Interviewer: The target is a putative restriction endonuclease domain-containing protein from Calothrix elsteri, possibly just one domain of it: MNGVTSKGTQNQDQEHKKTLYEQLGVLEYWLFDPKGEWIVEKLRGYRLQNDIYQLITDGQCQALGLGISVEGQLLGLYRTDTGEKLLIPTELAEQLQYERQRADIQQERAEKLAEYLRRREAACR

The starting design is a 65-residue minibinder: QKEYTIYPLEKYSFDGKTKVVFLIRIKDKDDDDDDDEKEFYIEIEINKNDDDGSPTYDMPIRRAQ

Folding the sequences together gives this model.
Amino acid sequence: MNGVTSKGTQNQDQEHKKTLYEQLGVLEYWLFDPKGEWIVEKLRGYRLQNDIYQLITDGQCQALGLGISVEGQLLGLYRTDTGEKLLIPTELAEQLQYERQRADIQQERAEKLAEYLRRREAACR
Amino acid sequence: QKEYTIYPLEKYSFDGKTKVVFLIRIKDKDDDDDDDEKEFYIEIEINKNDDDGSPTYDMPIRRAQ
């Protein structure tokens, strides 16, 4: 838990990640700083062209066919073909937690069924 | 006309950072060939500052292979 940390480290981490993703051939790399503390425009994107990242200036995620918009502390993702907004990460995270709860219930049911079958098999023999 | 499906795959923490992974599937409605579906991963890394900084987000987009 050593002292001097995050502001200088975040700039270096951003540079390292940009270089790493470029070398790995990652199609696009987007950075979002909701308060604009070190990305003044809050949202920045790079697109791989001829093995080199080029800055995206039109807010368009071409790989997915989506426009990306800064909306307060969140991003809005909009289809370029229909203008329809896709679900934001908060709503999807909530659905993931719901699916986890359902998986827990199904596990309990499976355990109870397995116990029932074990008892039935023992009763027959 | 394209059909978008978003699958929230995983949320986990590693080395003090939270990652959220989505798979986005894009399919033409008129396409009869299932092999022409395109799938992409978005692995969002949430970078939290210790005390006063708000989180920042790294979002690489790569084709699923």
């Amino acid at each position: 838990m050593n002292g001097v940390t995050s502001k200088g480290t975040q700039n270096q981490d951003q540079e390292h990640k940009k270089t790493l993703y470029e070398q790995l051939g990652v199609l696009e790399y987007w950075l979002f700083d909701p308060k604009g503390e070190w990305i003044v425009e809050k949202l920045r994107g790079y697109r791989l062209q001829n093995d080199i990242y080029q800055l995206i200036t039109d807010g368009q995620c071409q790989a997915l066919g989506l426009g990306i918009s800064v909306e307060g502390q969140l991003l809005g993702l909009y289809r370029t073909d229909t203008g329809e907004k896709l679900l934001i990460p908060t709503e999807l995270a909530e659905q993931l937690q719901y699916e986890r709860q359902r998986a827990d219930i199904q596990q309990e049911r499976a355990e109870k069924l397995a116990e029932y079958l074990r008892r039935r098999e023992a009763a027959c023999r | 006309q394209k059909e978008y499906t978003i699958y929230p795959l995983e949320k986990y923490s590693f080395d003090g950072k939270t990652k959220v992974v989505f798979l986005i599937r894009i399919k033409d409605k008129d396409d009869d060939d299932d092999d022409d579906e395109k799938e992409f991963y978005i692995e969002i890394e949430i970078n939290k500052n210790d005390d006063d900084g708000s989180p920042t987000y790294d979002m690489p987009i790569r084709r699923a292979q």

Where do they meet?

Designer: The binder's fourth strand pairs with a target strand, making backbone hydrogen bonds to L27, E28, W30 and F32. Binder I24, I26, F40 and I42 gather around target L64, while binder E45 and D58 form salt bridges with target K17. All structures and binding effects here are computed, not measured.

Interviewer: Each trial changes the parent, the best binder so far. Do D28E, N47D and D58E together send binding up, down, or leave it flat?

Designer: Down, in the prediction. Binder E58 keeps the salt bridge to target K17 but loses the hydrogen bond to Y29. Both it and binder D47 sit near target D13, so repulsion between acids may contribute. Binder position 28 has no steady contact either way.

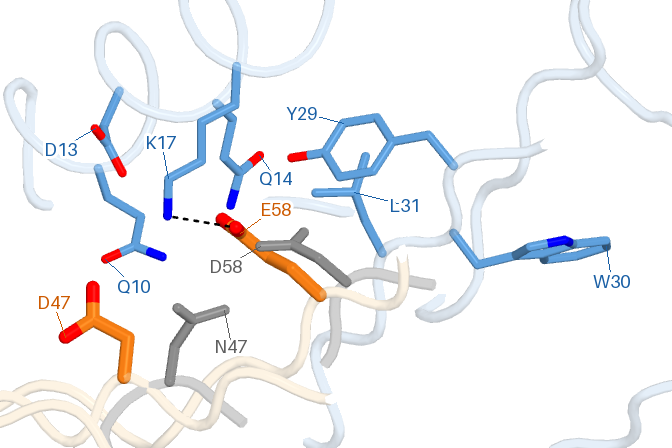
Close-up of D58E and N47D with target D13, K17 and Y29; old side chains are gray, new ones orange and target residues blue. In every panel, a dashed line is a polar contact in that particular model; the text counts only contacts that most of the models share.

Interviewer: Do F22M, I26L and S54D make the binder stick better?

Designer: No, predicted binding is far worse. On the second strand, binder 22 shifts from target P89 to L92, while binder L26 still meets target L64. Binder D54 gains a salt bridge to target K35 but lies near the acidic E37. The blame cannot be assigned to one change.

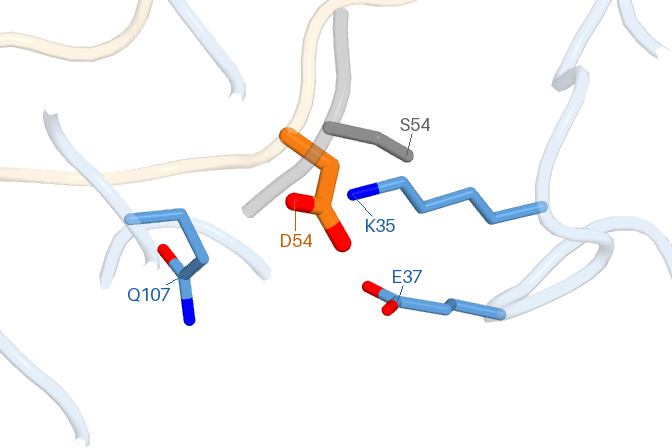
Close-up of S54D with target K35 and E37, the old binder laid onto the new pose.

Interviewer: Does K2R leave affinity intact?

Designer: Yes, predicted affinity is intact. This first-strand residue makes a backbone hydrogen bond to target R79 before and after, which may be why swapping one basic side chain for another matters little.

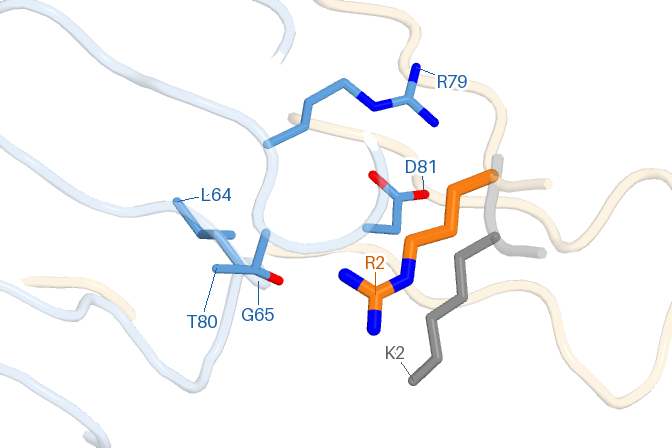
Close-up of K2R with target R79 and D81.

Interviewer: Does the variant with E45Q, N47M and M59Q enhance binding?

Designer: No, it greatly reduces predicted binding, and the binder has no reliable placement. E45Q removes a charge that pairs with target K17, and M59Q puts a polar amide where methionine lies against target W30 and L75. Either could hurt. The binder's original N47 only grazes target K17.

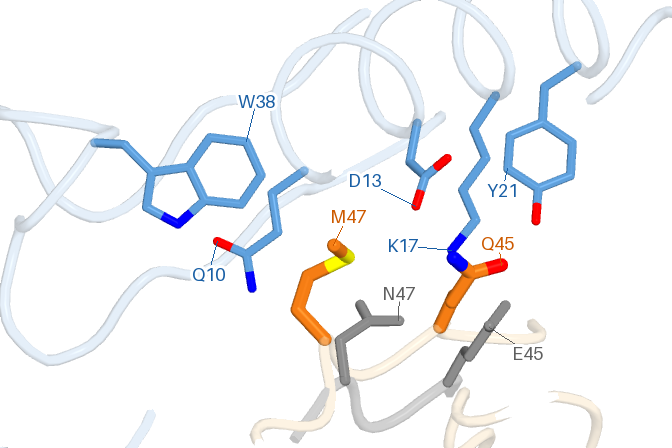
Close-up of N47M and E45Q with target D13 and K17, the variant laid onto the earlier design's pose.

Interviewer: Up, down, or flat for F40V, Y57K and P60D?

Designer: Sharply down, as modelled, and the binder sits differently. Binder V40 keeps target L64 but trades L27 and A63 for E28 and C61. Binder 57 loses target F32 and P34, backbone bond included, and binder 60 loses target Y21. Shrinking one ring and replacing two with charges plausibly removes too much hydrophobic contact.

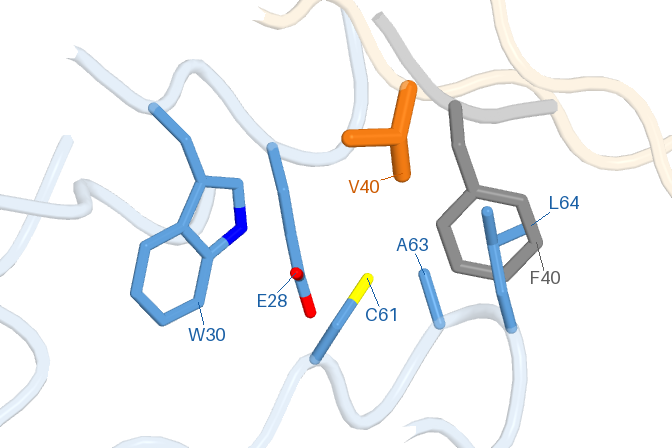
Close-up of F40V with target E28, C61 and L64, the old binder laid onto the new pose.

Interviewer: Does I42R help the binder hold on?

Designer: No, it makes predicted binding far worse, leaving no dependable pose. The isoleucine, on the third strand, rests against target L64. I infer that this hydrophobic cluster cannot accommodate a long, charged side chain.

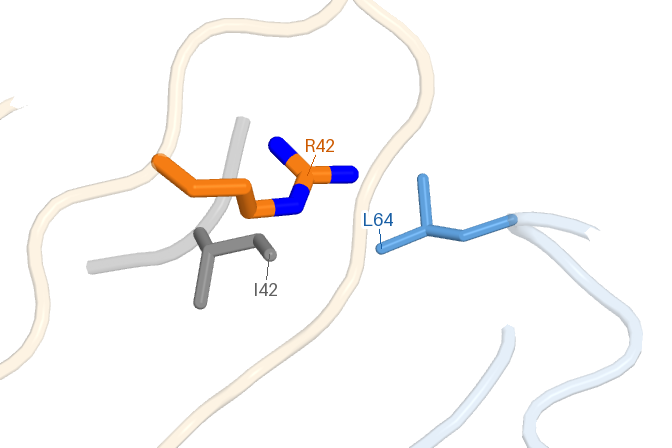
Close-up of I42R with target L64.

Interviewer: Is affinity unchanged by P60L?

Designer: No, predicted affinity actually increases, and this becomes the parent. Proline on the pairing strand touches only target Y21, whereas leucine also reaches V26 and Y29. It probably fills that hydrophobic patch better, and it suits a strand better than proline does. The gain comes even though binder D58 loses its hydrogen bond to target Y29.

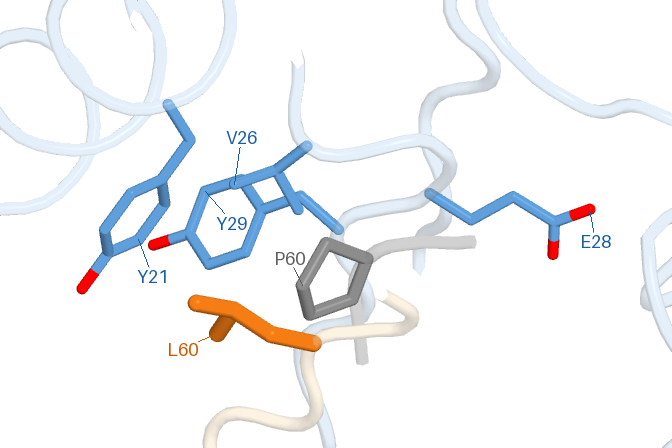
Close-up of P60L with target Y21, V26 and Y29.

Interviewer: Does D58E alone enhance binding?

Designer: No, computed binding is essentially unaltered. The longer acid keeps the salt bridge to target K17 and adds packing against K17 and L31, with no evident benefit. The parent keeps D58.

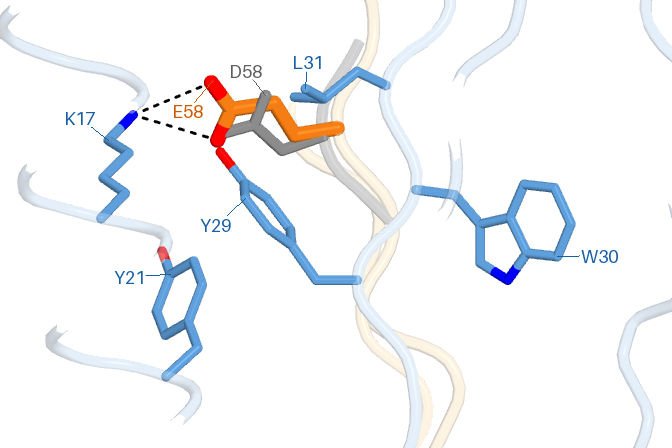
Close-up of D58E with target K17, Y29 and L31.

Interviewer: Which way does binding go with P8K, D58E and L60A?

Designer: Flat, by prediction. Binder A60 gives up target V26 and Y29. Meanwhile binder K8 gains contact with target E94 and a backbone hydrogen bond to R109, and binder E58 hydrogen-bonds to target Y29. Gains may offset losses, or leucine's extra reach may not be essential.

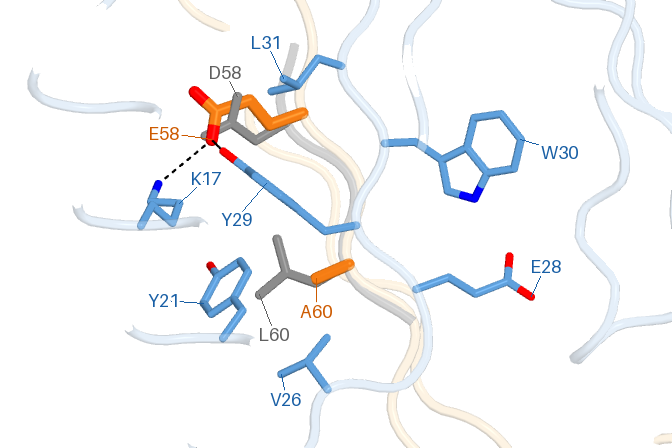
Close-up of D58E and L60A with target K17, Y21, V26 and Y29.

Interviewer: Do E10I, N49I and Q65D give a better grip?

Designer: No, predicted binding stays roughly where it is. Binder 49 exchanges a hydrogen bond to target Q10 for contact with E99. Binder 10 and 65 go from brushing the target to having no steady contact. These positions appear peripheral.

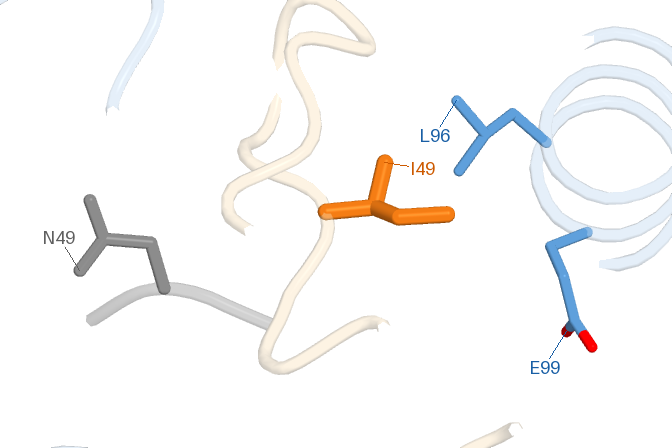
Close-up of N49I with target L96 and E99, the old binder laid onto the new pose.

Interviewer: Do F22L, L60Y and I61M preserve affinity?

Designer: No, modelled affinity drops. Binder 22 moves from target I88 to L92, and binder Y60 loses target V26. Binder M61 keeps its backbone bonds but trades target L64 for W30, and binder I24 also leaves target L64. All the new side chains are largely hydrophobic, so shape may be the problem.

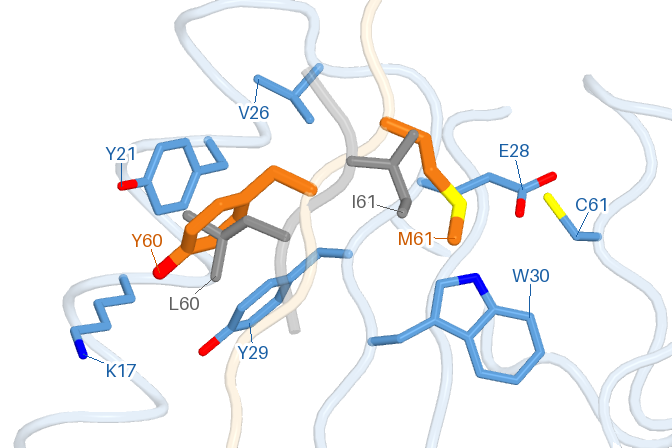
Close-up of I61M and L60Y with target Y21, V26, E28 and W30.

Interviewer: Do F22Y, K48Y and D58E enhance binding?

Designer: Yes, they enhance predicted binding, and all three pass into the new parent. Binder E58 pairs with target K17, hydrogen-bonds to Y29 and touches L31. Since D58E alone is flat, the tyrosines or the combination probably matter. The contacts don't show how: binder Y22 meets target I88 as phenylalanine does, and binder 48 has no steady partner before or after.

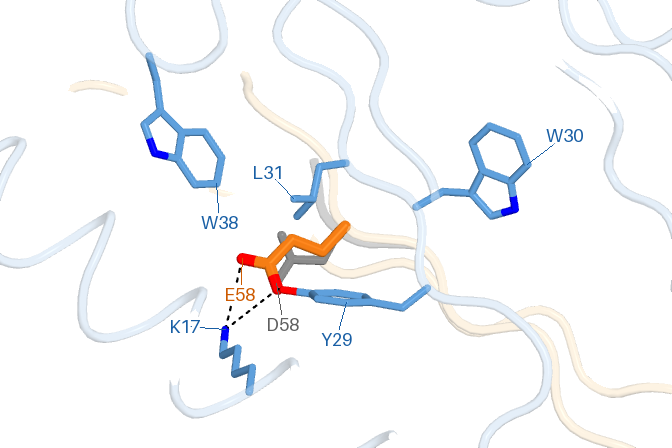
Close-up of D58E with target K17, Y29 and L31.

Interviewer: Up, down, or flat with Y48M, D50E and E58R?

Designer: Down, the prediction says. Binder R58 finds a salt bridge with target D13 but places positive charge beside target K17, which loses its bridges to both binder 58 and E45. That is a plausible cause, though not isolated. Neither binder M48 nor E50 makes steady contact.

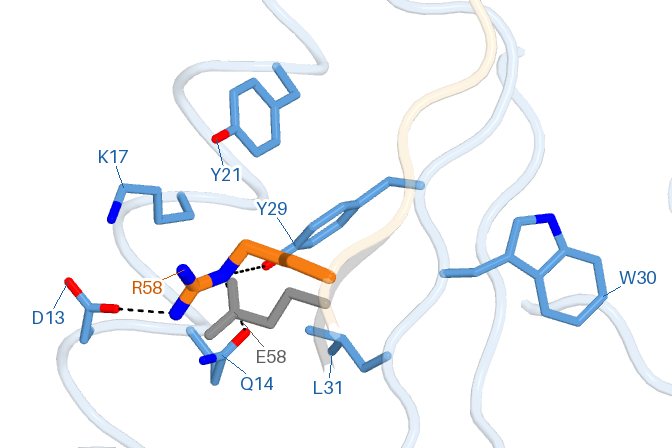
Close-up of E58R with target D13, K17 and Y29.

Interviewer: Does E58S make the binder stick better?

Designer: No, expected binding stays about level. Serine gives up the salt bridge to target K17 and only skims Y29, W30 and L31. So the acid appears dispensable, which suggests that any harm from arginine here comes from what it adds.

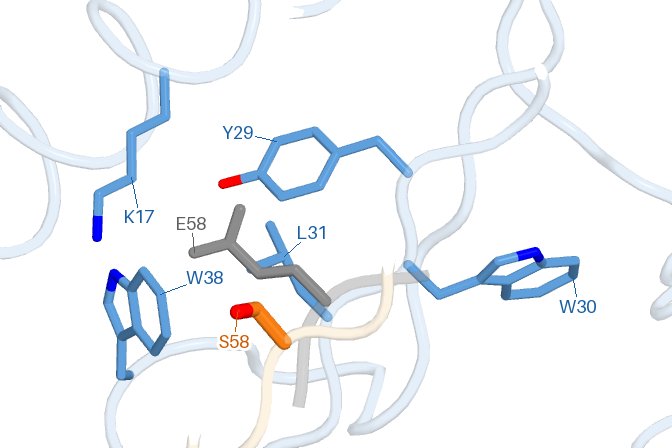
Close-up of E58S with target K17, Y29, W30 and L31.

Interviewer: Does affinity stay intact with Y48Q, Y57F and L60R?

Designer: No, predicted affinity falls. Binder F57 retains target F32 but swaps P34 for L75. Binder R60 hydrogen-bonds to target Y21 but loses Y29, bringing charge to a hydrophobic patch. Binder Q48 has no steady contact, though both variants that replace Y48 fare worse. Any of these changes could contribute.

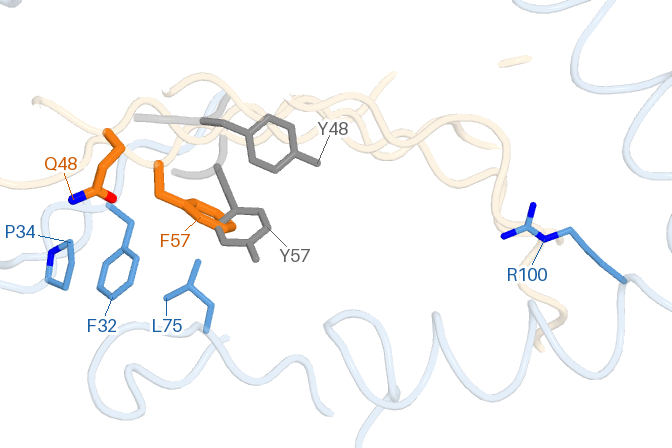
Close-up of Y57F and Y48Q with target F32, P34, L75 and R100.

Interviewer: Does D50L strengthen binding?

Designer: No, it is predicted to be unaltered. The aspartate, in a binder loop, only grazes target V4 and T5, and leucine finds no lasting partner. There seems to be little here for a hydrophobic side chain to grip.

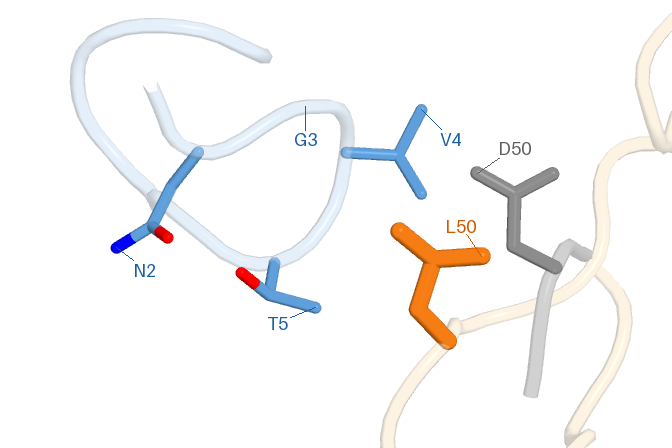
Close-up of D50L with target V4 and T5.

Interviewer: And R63S: up, down, or flat?

Designer: Flat, as computed. Near the end of the pairing strand, both residues make only glancing contact with target L27, so arginine's charge and length seem unnecessary.

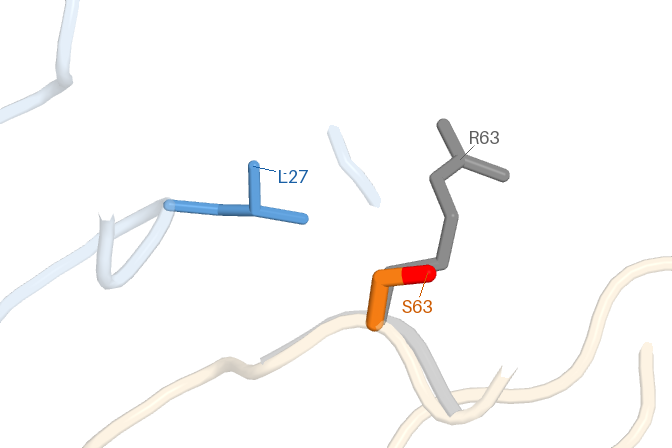
Close-up of R63S with target L27.

Interviewer: Do I26L, L60A and R63L tighten the hold?

Designer: No, predicted binding hardly moves. Binder L26 keeps target L64, and binder L63 still just brushes target L27. Binder A60 again retains only target Y21. New hydrogen bonds from binder Y4, Y22 and E43 may compensate, but alanine at 60 is now tolerated in two different combinations.

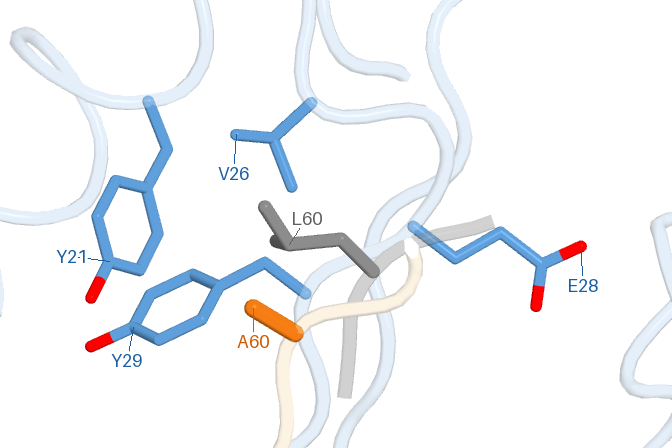
Close-up of L60A with target Y21, V26 and Y29.

Interviewer: Does N47T leave affinity intact?

Designer: Yes, modelled affinity holds. Neither side chain at this third-strand position engages the target steadily, which fits a neutral result.

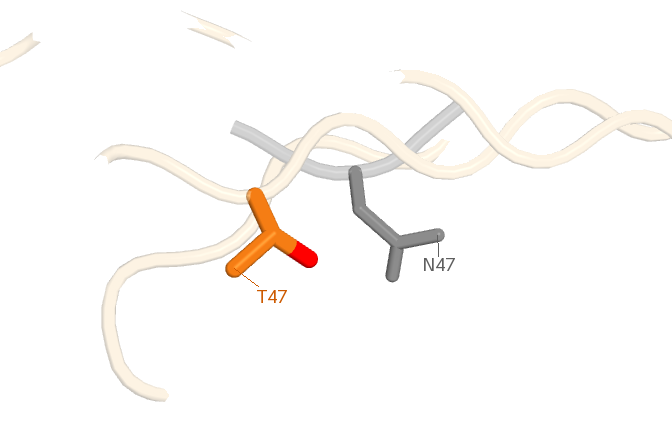
Close-up of N47T, with no target residue near enough to be drawn.

Interviewer: Which design comes out best overall?

Designer: The one carrying P60L, F22Y, K48Y and D58E. It is predicted to bind far better than the start, with a confidently modelled interface.

Its sequence is: QKEYTIYPLEKYSFDGKTKVVYLIRIKDKDDDDDDDEKEFYIEIEINYNDDDGSPTYEMLIRRAQ

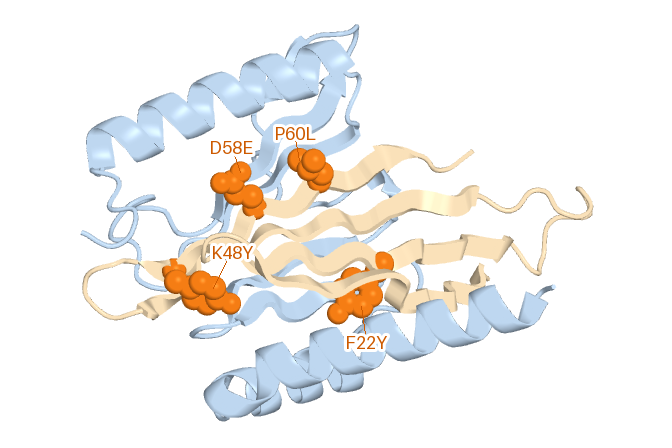
The whole final complex, with the target pale blue, the binder pale orange and side chains that differ from the start as orange spheres.

Interviewer: So what does this target want from a binder?

Designer: The predictions favor a strand that pairs through binder 57, 59 and 61 with the target backbone from L27 to F32, supported by hydrophobic packing. The best design has binder Y57 against target F32 and P34, M59 against target W30, and I61 against target C61 and L64. Leucine at binder 60, covering target Y21, V26 and Y29, is the only isolated improvement, although alanine is tolerated in combination.

They also favor hydrophobic side chains at binder 24, 26, 40 and 42 around target L64, with binder Y4 and I6 covering target L86. An aromatic at binder 22, by target I88, and tyrosine at binder 48 are worth keeping, though their separate contributions are unresolved. Near target K17, binder E45 keeps its salt bridge, and binder 58 can be an acid or serine. Binder 2, 47, 50 and 63 show room for variation.

The clearest thing to avoid is arginine at binder 42, and by inference other charges in that cluster. On weaker evidence from combined changes, the predictions discourage positive charge at binder 58, charge or tyrosine at 60, and polar replacements for the binder's Y57 and M59.